The starting design is a 126-residue nanobody (VHH), and its target is a DUF732 domain-containing protein from Pseudonocardiaceae. The two do not settle into any well-defined arrangement in the starting model. All structures and binding effects here are computed, not measured, and may be mistaken.

Target: MSTTTRRLLSACVLASTLFPLVGAPAMADTVTGVYHGSGYSDWGFAIHYARAQAGQRAAADGFAYEDCVETETVIRMFEAHVTWECTRET

Starting design: QVQLVESGGGLVQAGGSLRLSCAASGRTSDVNLMGWFRQAPGKEREIVGAIIWGTGTTYYADSVRGRVTISRDYAQNTVYLQMNSLKPEDTAVYYCAALRETLDDYGYVRSKDVYWGQGTQVTVSS

Modelled complex:
Amino acid sequence: MSTTTRRLLSACVLASTLFPLVGAPAMADTVTGVYHGSGYSDWGFAIHYARAQAGQRAAADGFAYEDCVETETVIRMFEAHVTWECTRET
Amino acid sequence: QVQLVESGGGLVQAGGSLRLSCAASGRTSDVNLMGWFRQAPGKEREIVGAIIWGTGTTYYADSVRGRVTISRDYAQNTVYLQMNSLKPEDTAVYYCAALRETLDDYGYVRSKDVYWGQGTQVTVSS
């Protein structure tokens, strides 16, 4: 019904004291994913390609850009590699 | 099947500025990157900078970073290279290039075709 049940995690201390029954169905499942992207470019765009690949893979599993954080970035010569960690609620 | 025509080259004093233009024609719908390269006498051709056509994201070589800007005009299929604070070592033939990339099912670049212009001479006098 309402997606507001997903946000009761931030109020779990207060909910346990005020609205215990309201808090019980509020737990939302989360989905996490880890996505690697690699890019190669002798034109200087390796990092952009690496990020595009990680984002494409994350999007294929239903993650939006704002669900993801870049946790690793490696740039070597004309190549780059990134790792994204993504989390969303179902 | 992409034709590129550079213009705007010439003689300029050190410290001066110059804007190069590159007009693309022909089968341009597949072009996804455009760039500028240069070749000084006796040296290998080197990248100056490039632009992703669809997003406007740019890259500049370290030797020119902070002194050049690449921009695009969608309506005219044209890319520009604005060069400021020119030095005698910037003397070279400047080439426009266009790149068509083919992606595989996973989003990796599988192949690319590169098209080159004829070049335009830039000479920076001291």

Residues are numbered sequentially along each chain, without an antibody numbering scheme. Every swap is in the binder, and each variant is compared with its parent, the best design up to that point.

## Variant 1: A50I/A98V

Relative to the parent, predicted binding deteriorates with A50I/A98V. Alanines in CDR2 and CDR3 become larger, β-branched residues. The added hydrophobic bulk yields no reliable placement on the target, and the starting design remains the parent.

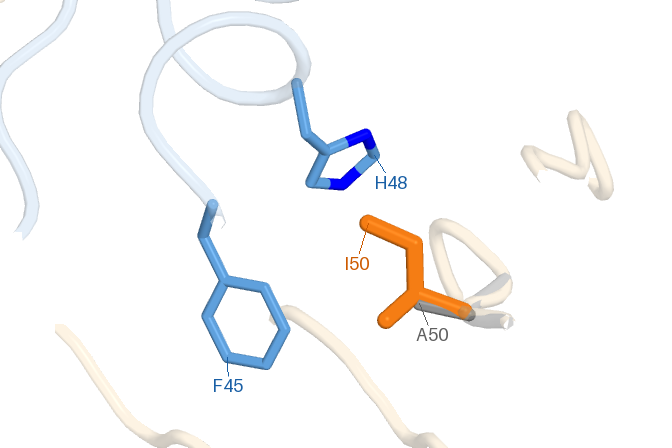
A50I near target F45 and H48, with the old binder overlaid on the new pose; in all close-ups the old side chain is gray, the new one orange and the target's residues blue. Each close-up shows one of several predicted models, with close polar atoms joined by dashes; the text goes by what most predictions agree on, which may be fewer bonds.

## Variant 2: L33I/G35S

Bearing L33I/G35S, the binder is predicted to bind less strongly. Both swaps lie in CDR1, where one moves a side-chain branch closer to the backbone and the other adds a hydroxyl group. The binding geometry stays uncertain, and neither is kept.

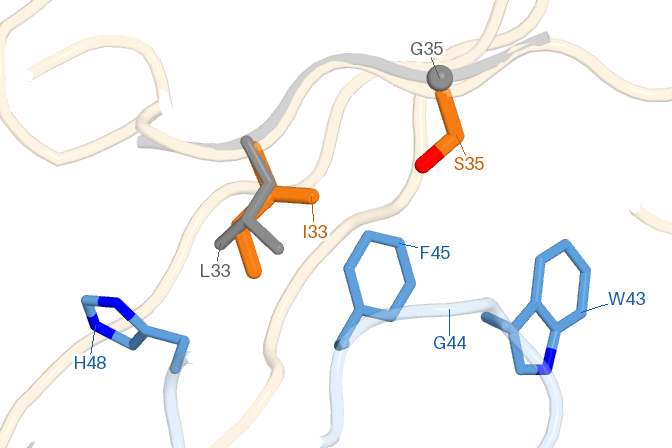
L33I/G35S near target W43, G44, F45 and H48, with the old binder overlaid on the new pose.

## Variant 3: T57R/Y59W

Modelling T57R/Y59W suggests poorer binding. CDR2 acquires a long, positively charged side chain and a larger aromatic ring system, but no dependable contacts emerge to explain the result. The parent stands.

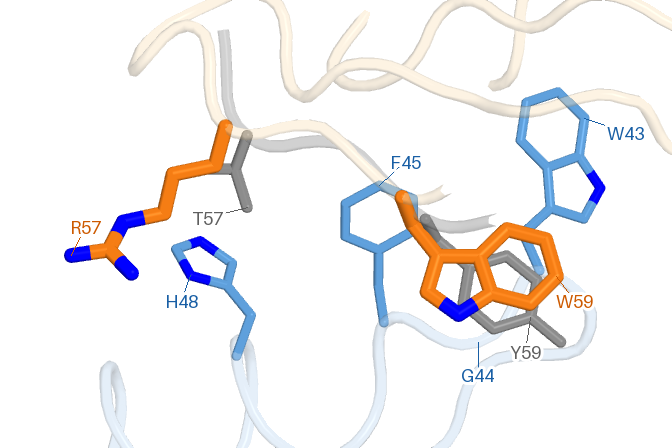
T57R/Y59W with target W43, G44, F45 and H48.

## Variant 4: E101I/Y108N

The computed consequence of E101I/Y108N for complex formation is a loss. In CDR3, an acidic residue becomes hydrophobic and an aromatic one becomes a small amide. With the binder still unplaced, their effects cannot be separated, and the pair is dropped.

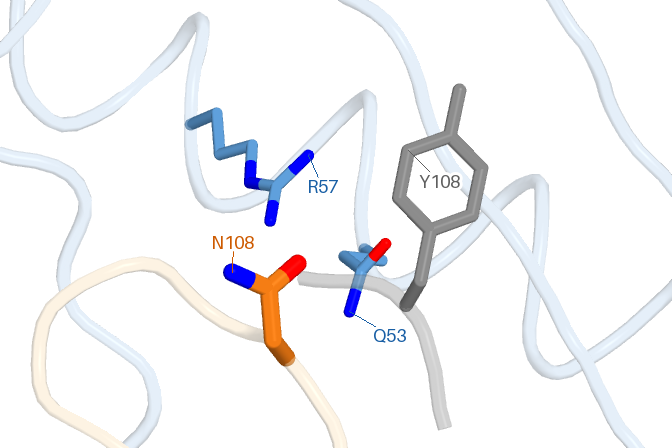
Y108N near target Q53 and R57, with the old binder overlaid on the new pose.

## Variant 5: T57V/A97M

With T57V/A97M present, the binder's hold is expected to loosen. Valine replaces a CDR2 hydroxyl with a methyl group, while methionine lengthens the side chain at the base of CDR3. No settled interface appears, and the parent is unchanged.

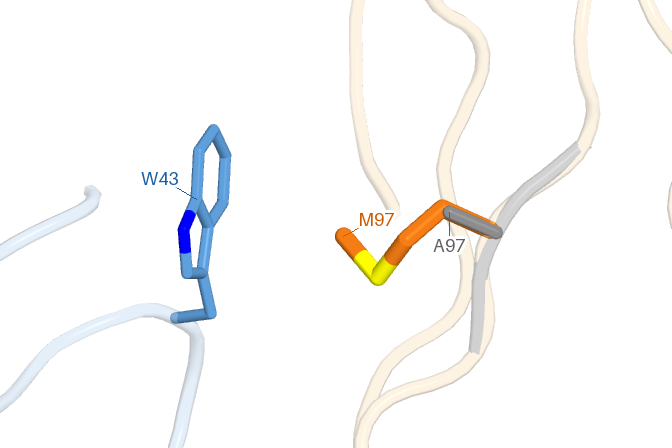
A97M near target W43, with the old binder overlaid on the new pose.

## Variant 6: G35F/E101Y

The predicted effect of G35F/E101Y on affinity is detrimental. Aromatic rings replace a CDR1 glycine and a CDR3 glutamate. Such rings often anchor interfaces, but these produce no defined binding mode and are discarded.

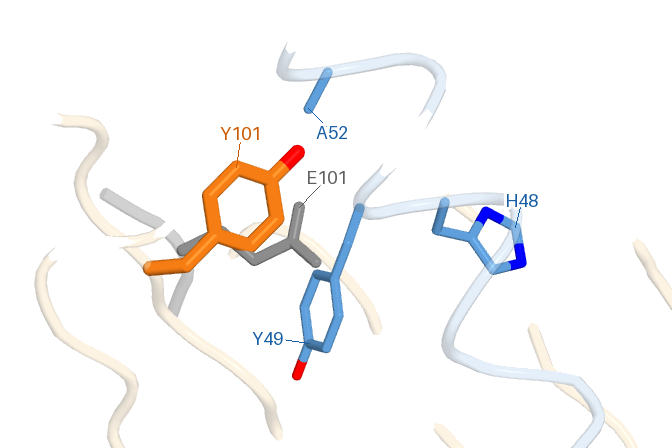
E101Y near target H48, Y49 and A52, with the old binder overlaid on the new pose.

## Variant 7: A50V/Y108S

For A50V/Y108S, modelled binding declines relative to the parent. CDR2 position 50 grows modestly and CDR3 position 108 becomes small and polar. The placement remains too uncertain to assign a cause, and both swaps are set aside.

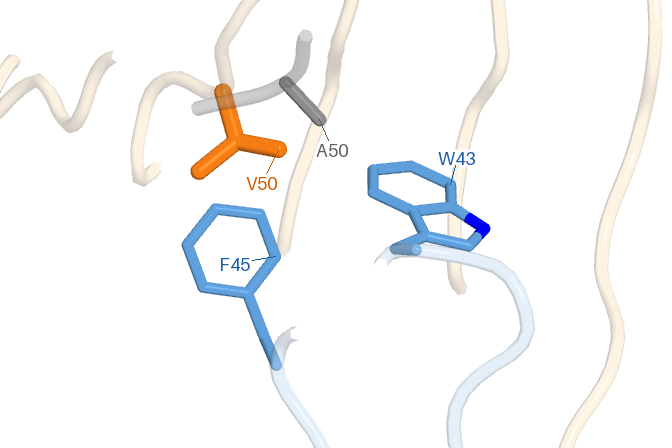
A50V with target W43 and F45.

## Variant 8: T58S/Y59F/G107L

Carrying T58S/Y59F/G107L, the binder is expected to bind more weakly. The CDR2 swaps remove a methyl and a hydroxyl group, and leucine replaces a flexible glycine in CDR3. No trustworthy contacts distinguish the three, and none is retained.

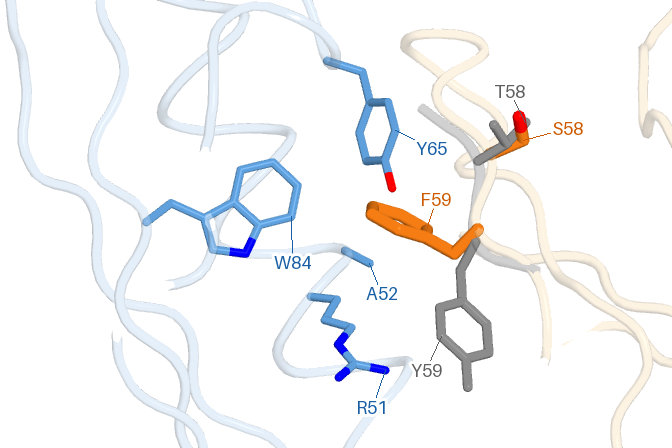
T58S/Y59F near target R51, A52, Y65 and W84, with the old binder overlaid on the new pose.

## Variant 9: L99P

Calculations on L99P point to poorer binding. Proline removes a backbone NH and restricts the conformation early in CDR3. That may disturb the loop, although there is no resolved interface to confirm it. The parent keeps L99.

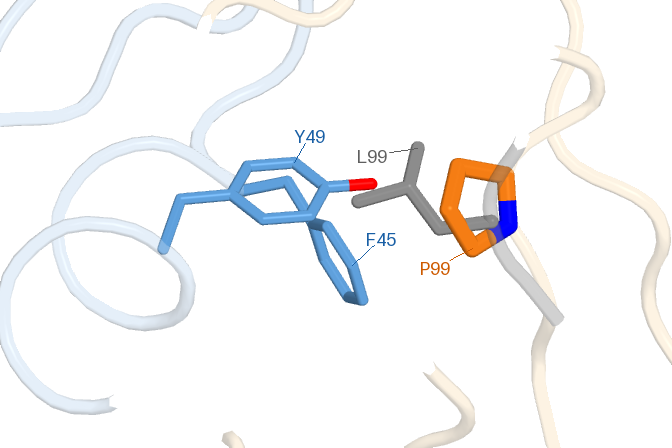
L99P near target F45 and Y49, with the old binder overlaid on the new pose.

## Variant 10: G35D/I52A/T58I

G35D/I52A/T58I brings a predicted loss in complex formation. It adds a negative charge to CDR1, and in CDR2 it trims one hydrophobic side chain while introducing another. The binder again finds no clear position, and the swaps are dropped.

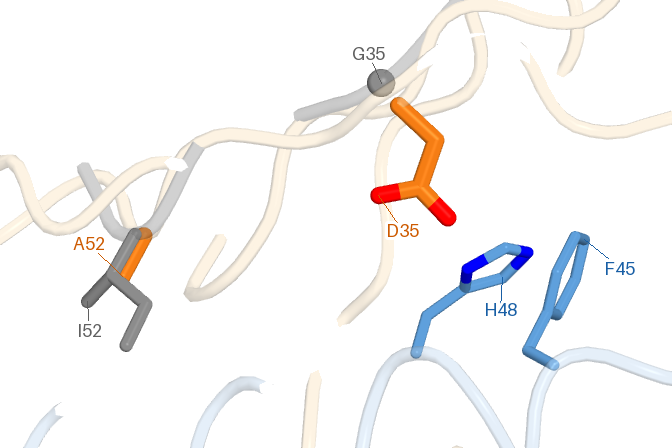
G35D/I52A near target F45 and H48, with the old binder overlaid on the new pose.

## Variant 11: L33W

With L33W in place, the modelled hold on the target loosens. Tryptophan offers much more surface than leucine at this CDR1 position but also needs more room. It establishes no reliable contact, and the parent stands.

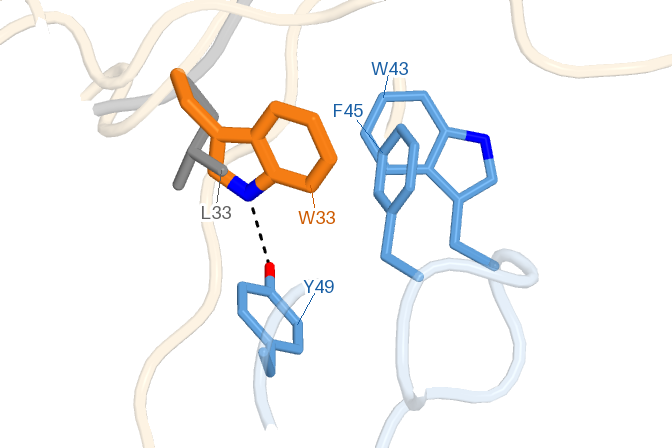
L33W near target W43, F45 and Y49, with the old binder overlaid on the new pose.

## Variant 12: A97T

The expected effect of A97T on affinity is unfavorable. The residue at the base of CDR3 becomes slightly larger and more polar. Neither form has a well-defined interface to account for the difference, and alanine stays.

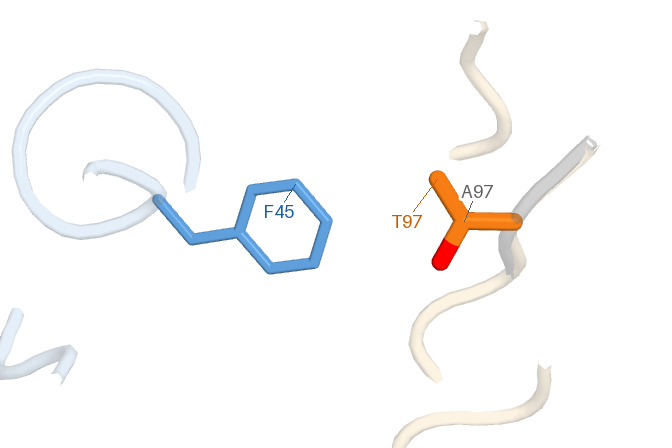
A97T near target F45, with the old binder overlaid on the new pose.

## Variant 13: A50I/A97W

Against the parent, predicted binding deteriorates with A50I/A97W. Two alanines, in CDR2 and CDR3, give way to bulky hydrophobic residues. The complex remains ill-defined, and the starting design continues as the parent.

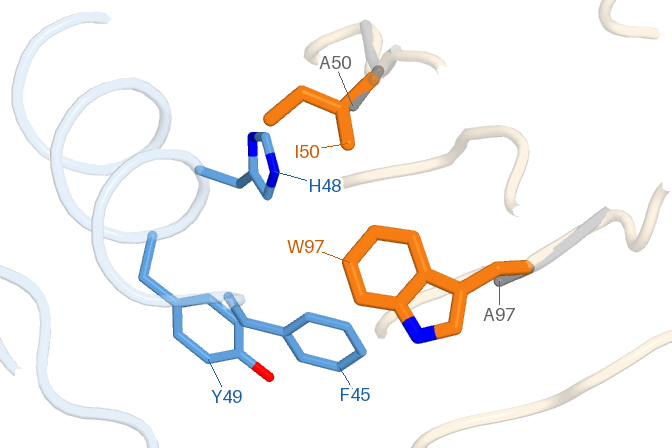
A50I/A97W near target F45, H48 and Y49, with the old binder overlaid on the new pose.

## Variant 14: L33P/Y59T

Bearing L33P/Y59T, the binder is predicted to bind more strongly, and it now adopts a defined position. P33 in CDR1 rests against target W43 and F45, while T59 in CDR2 lies against target G44 and F45. These target residues span a loop and the start of a helix.

Proline's compact, nonpolar ring is well suited to aromatic faces, and it may fit where leucine, isoleucine and tryptophan do not. Because the swaps arrive together, neither can be credited alone. Both pass into the new parent.

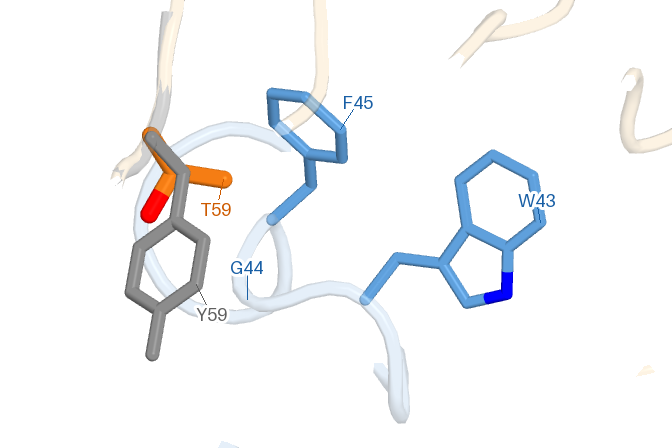
Y59T with target W43, G44 and F45, with the old binder overlaid on the new pose.

## Variant 15: Y108I

Modelling Y108I suggests better binding. The parent's Y108 in CDR3 has no persistent contact with the target, whereas I108 sits against Y40 on a target strand. Elsewhere in CDR3, E101 meets target Y49, and Y106 and G107 gain backbone hydrogen bonds to target Q53. A salt bridge between binder K112 and target D42 is lost.

This single swap is responsible for the predicted gain. A branched hydrophobic side chain plausibly helps seat the loop along the strand, outweighing the lost charge pair. The earlier asparagine and serine swaps lack that character, though they came with other changes in an unplaced binder. I108 is carried forward.

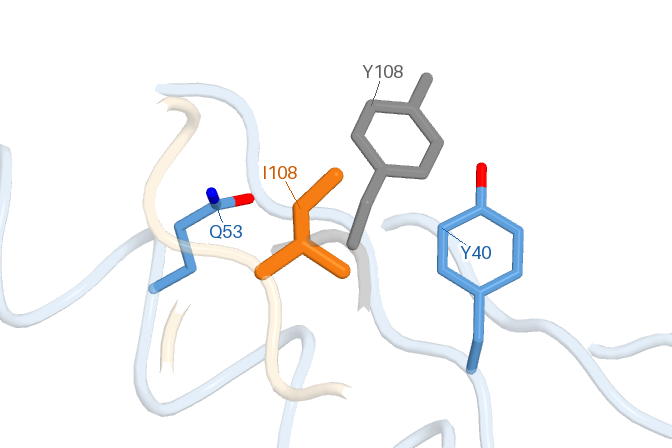
Y108I with target Y40 and Q53, with the old binder overlaid on the new pose.

## Variant 16: T57I/S111E

The computed consequence of T57I/S111E for the complex is a loss. In CDR2, T57 touches target H48, and I57 reaches F45 as well. In CDR3, S111 has no lasting contact, while E111 lies against target S41 and hydrogen-bonds to it and to the backbone of target D42.

The glutamate also brings its negative charge close to that of D42. Repulsion there or a poor fit of I57 could offset the added contacts, but this variant cannot distinguish the two. The parent is retained.

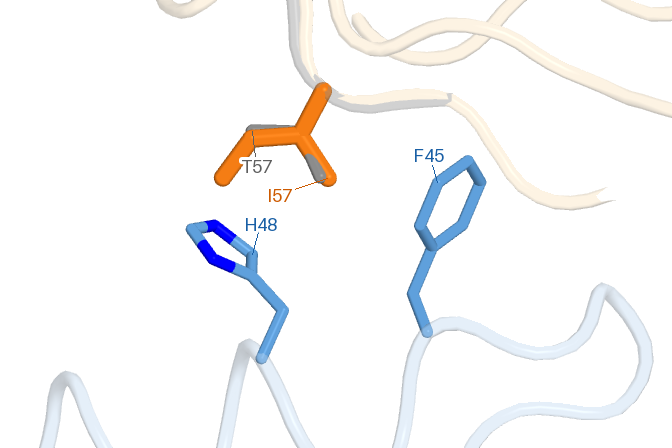
T57I with target F45 and H48.

## Variant 17: L99A/S111E

With L99A/S111E present, the binder's hold is expected to tighten. At CDR3 position 99, alanine maintains the contact that leucine makes with target W43. E111, replacing the unengaged serine, hydrogen-bonds to target S41 and Y49 and fits against both of them and W43, still close to the like charge of D42.

Binder T55 takes over from T57 in touching target H48, and I108 extends to target S38 and G39. Hydrogen bonds from binder E101 to target Y49 and from the binder's Y106 backbone to target Q53 disappear.

S111E occurs in both this variant and the previous one, so its partner swap matters. The smaller A99 may leave room for E111 to settle between W43 and Y49, although neither swap is tested alone. Both join the parent.

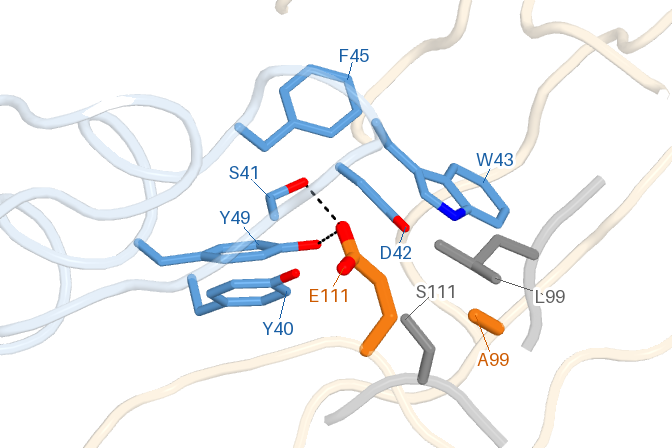
L99A/S111E with target Y40, S41, D42, W43, F45 and Y49.

## Variant 18: T59Y/E101I/L103T

The predicted effect of T59Y/E101I/L103T on affinity is beneficial. Restoring tyrosine at CDR2 position 59 preserves the contacts with target G44 and F45 and adds W43. In CDR3, I101 lies against target Y49 as glutamate did, and position 103 only grazes target Q53 as either leucine or threonine.

The gain may come from fuller coverage of W43, or from giving Y49 a nonpolar neighbor in place of a carboxylate that no longer hydrogen-bonds to it. The contributions are not separable. The return of tyrosine does show that the defined interface can exist without T59. All three swaps are carried forward.

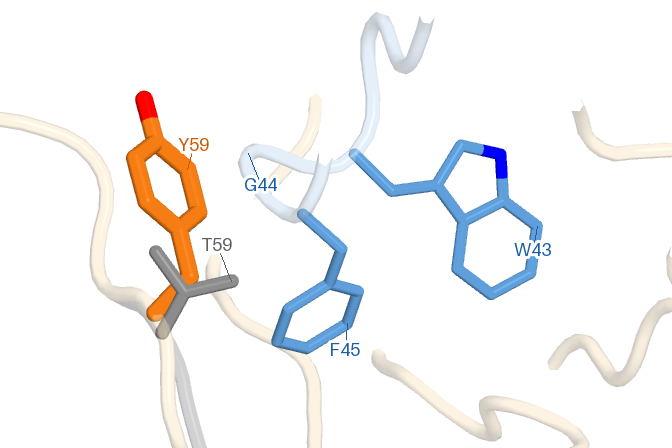
T59Y with target W43, G44 and F45.

## Variant 19: I52S/R110Y

Relative to the parent, predicted binding deteriorates with I52S/R110Y. I52 in CDR2 spans target F45 and H48, but the smaller, polar serine reaches only F45. R110 in CDR3 lies against target Y40, which the replacement tyrosine merely brushes. Both positions give up contact, so either or both may explain the decline. Neither swap is kept.

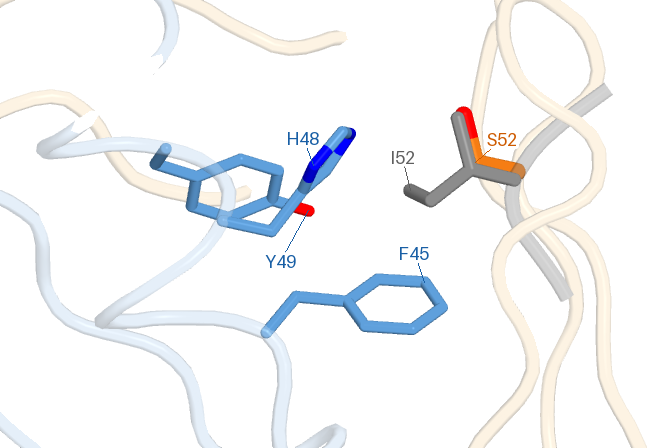
I52S with target F45, H48 and Y49.

## The final design and what the target favors

The best design overall is variant 18, which differs from the start by L33P/L99A/E101I/L103T/Y108I/S111E. It is predicted to bind far better than the starting design, with a well-defined modelled interface.

Final design: QVQLVESGGGLVQAGGSLRLSCAASGRTSDVNPMGWFRQAPGKEREIVGAIIWGTGTTYYADSVRGRVTISRDYAQNTVYLQMNSLKPEDTAVYYCAAARITTDDYGIVREKDVYWGQGTQVTVSS

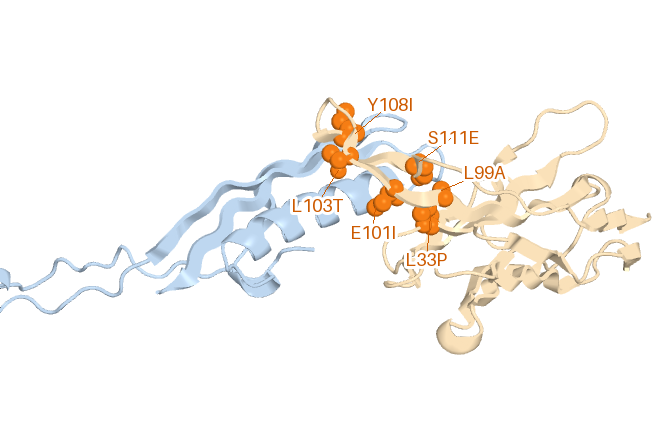
The whole final complex, with the target in pale blue, the binder in pale orange and the side chains that differ from the start as orange spheres.

The predictions favor a nonpolar cradle for target W43 and F45. Binder P33, A50 and Y59 touch both rings. A97, A99, V114 and the framework residues F37 and I47 further surround W43, while I52 bridges target F45 and H48. The favored pattern is compact side chains at 33, 50, 97 and 99, with larger hydrophobic or aromatic ones at 52 and 59.

They also favor a CDR3 that runs along the target's S38–Y40 strand. Binder V109 pairs backbone to backbone with S38 and Y40 and touches target Y49 and Q53, and the binder's G107 backbone hydrogen-bonds to Q53. A branched hydrophobic residue at 108 has the most direct support, with R110 beside it against target Y40. Target Y49 is met by nonpolar I101 and by E111, which also hydrogen-bonds to target S41. That glutamate is favored alongside A99, despite the nearby charge of target D42.

The predictions disfavor tryptophan at binder position 33, proline at 99 and threonine at 97, each tested alone in the starting design. More tentatively, since the evidence comes from combined swaps, they argue against enlarging A50, adding bulk at 97, replacing G35 or T57, shrinking I52, and putting tyrosine in place of R110.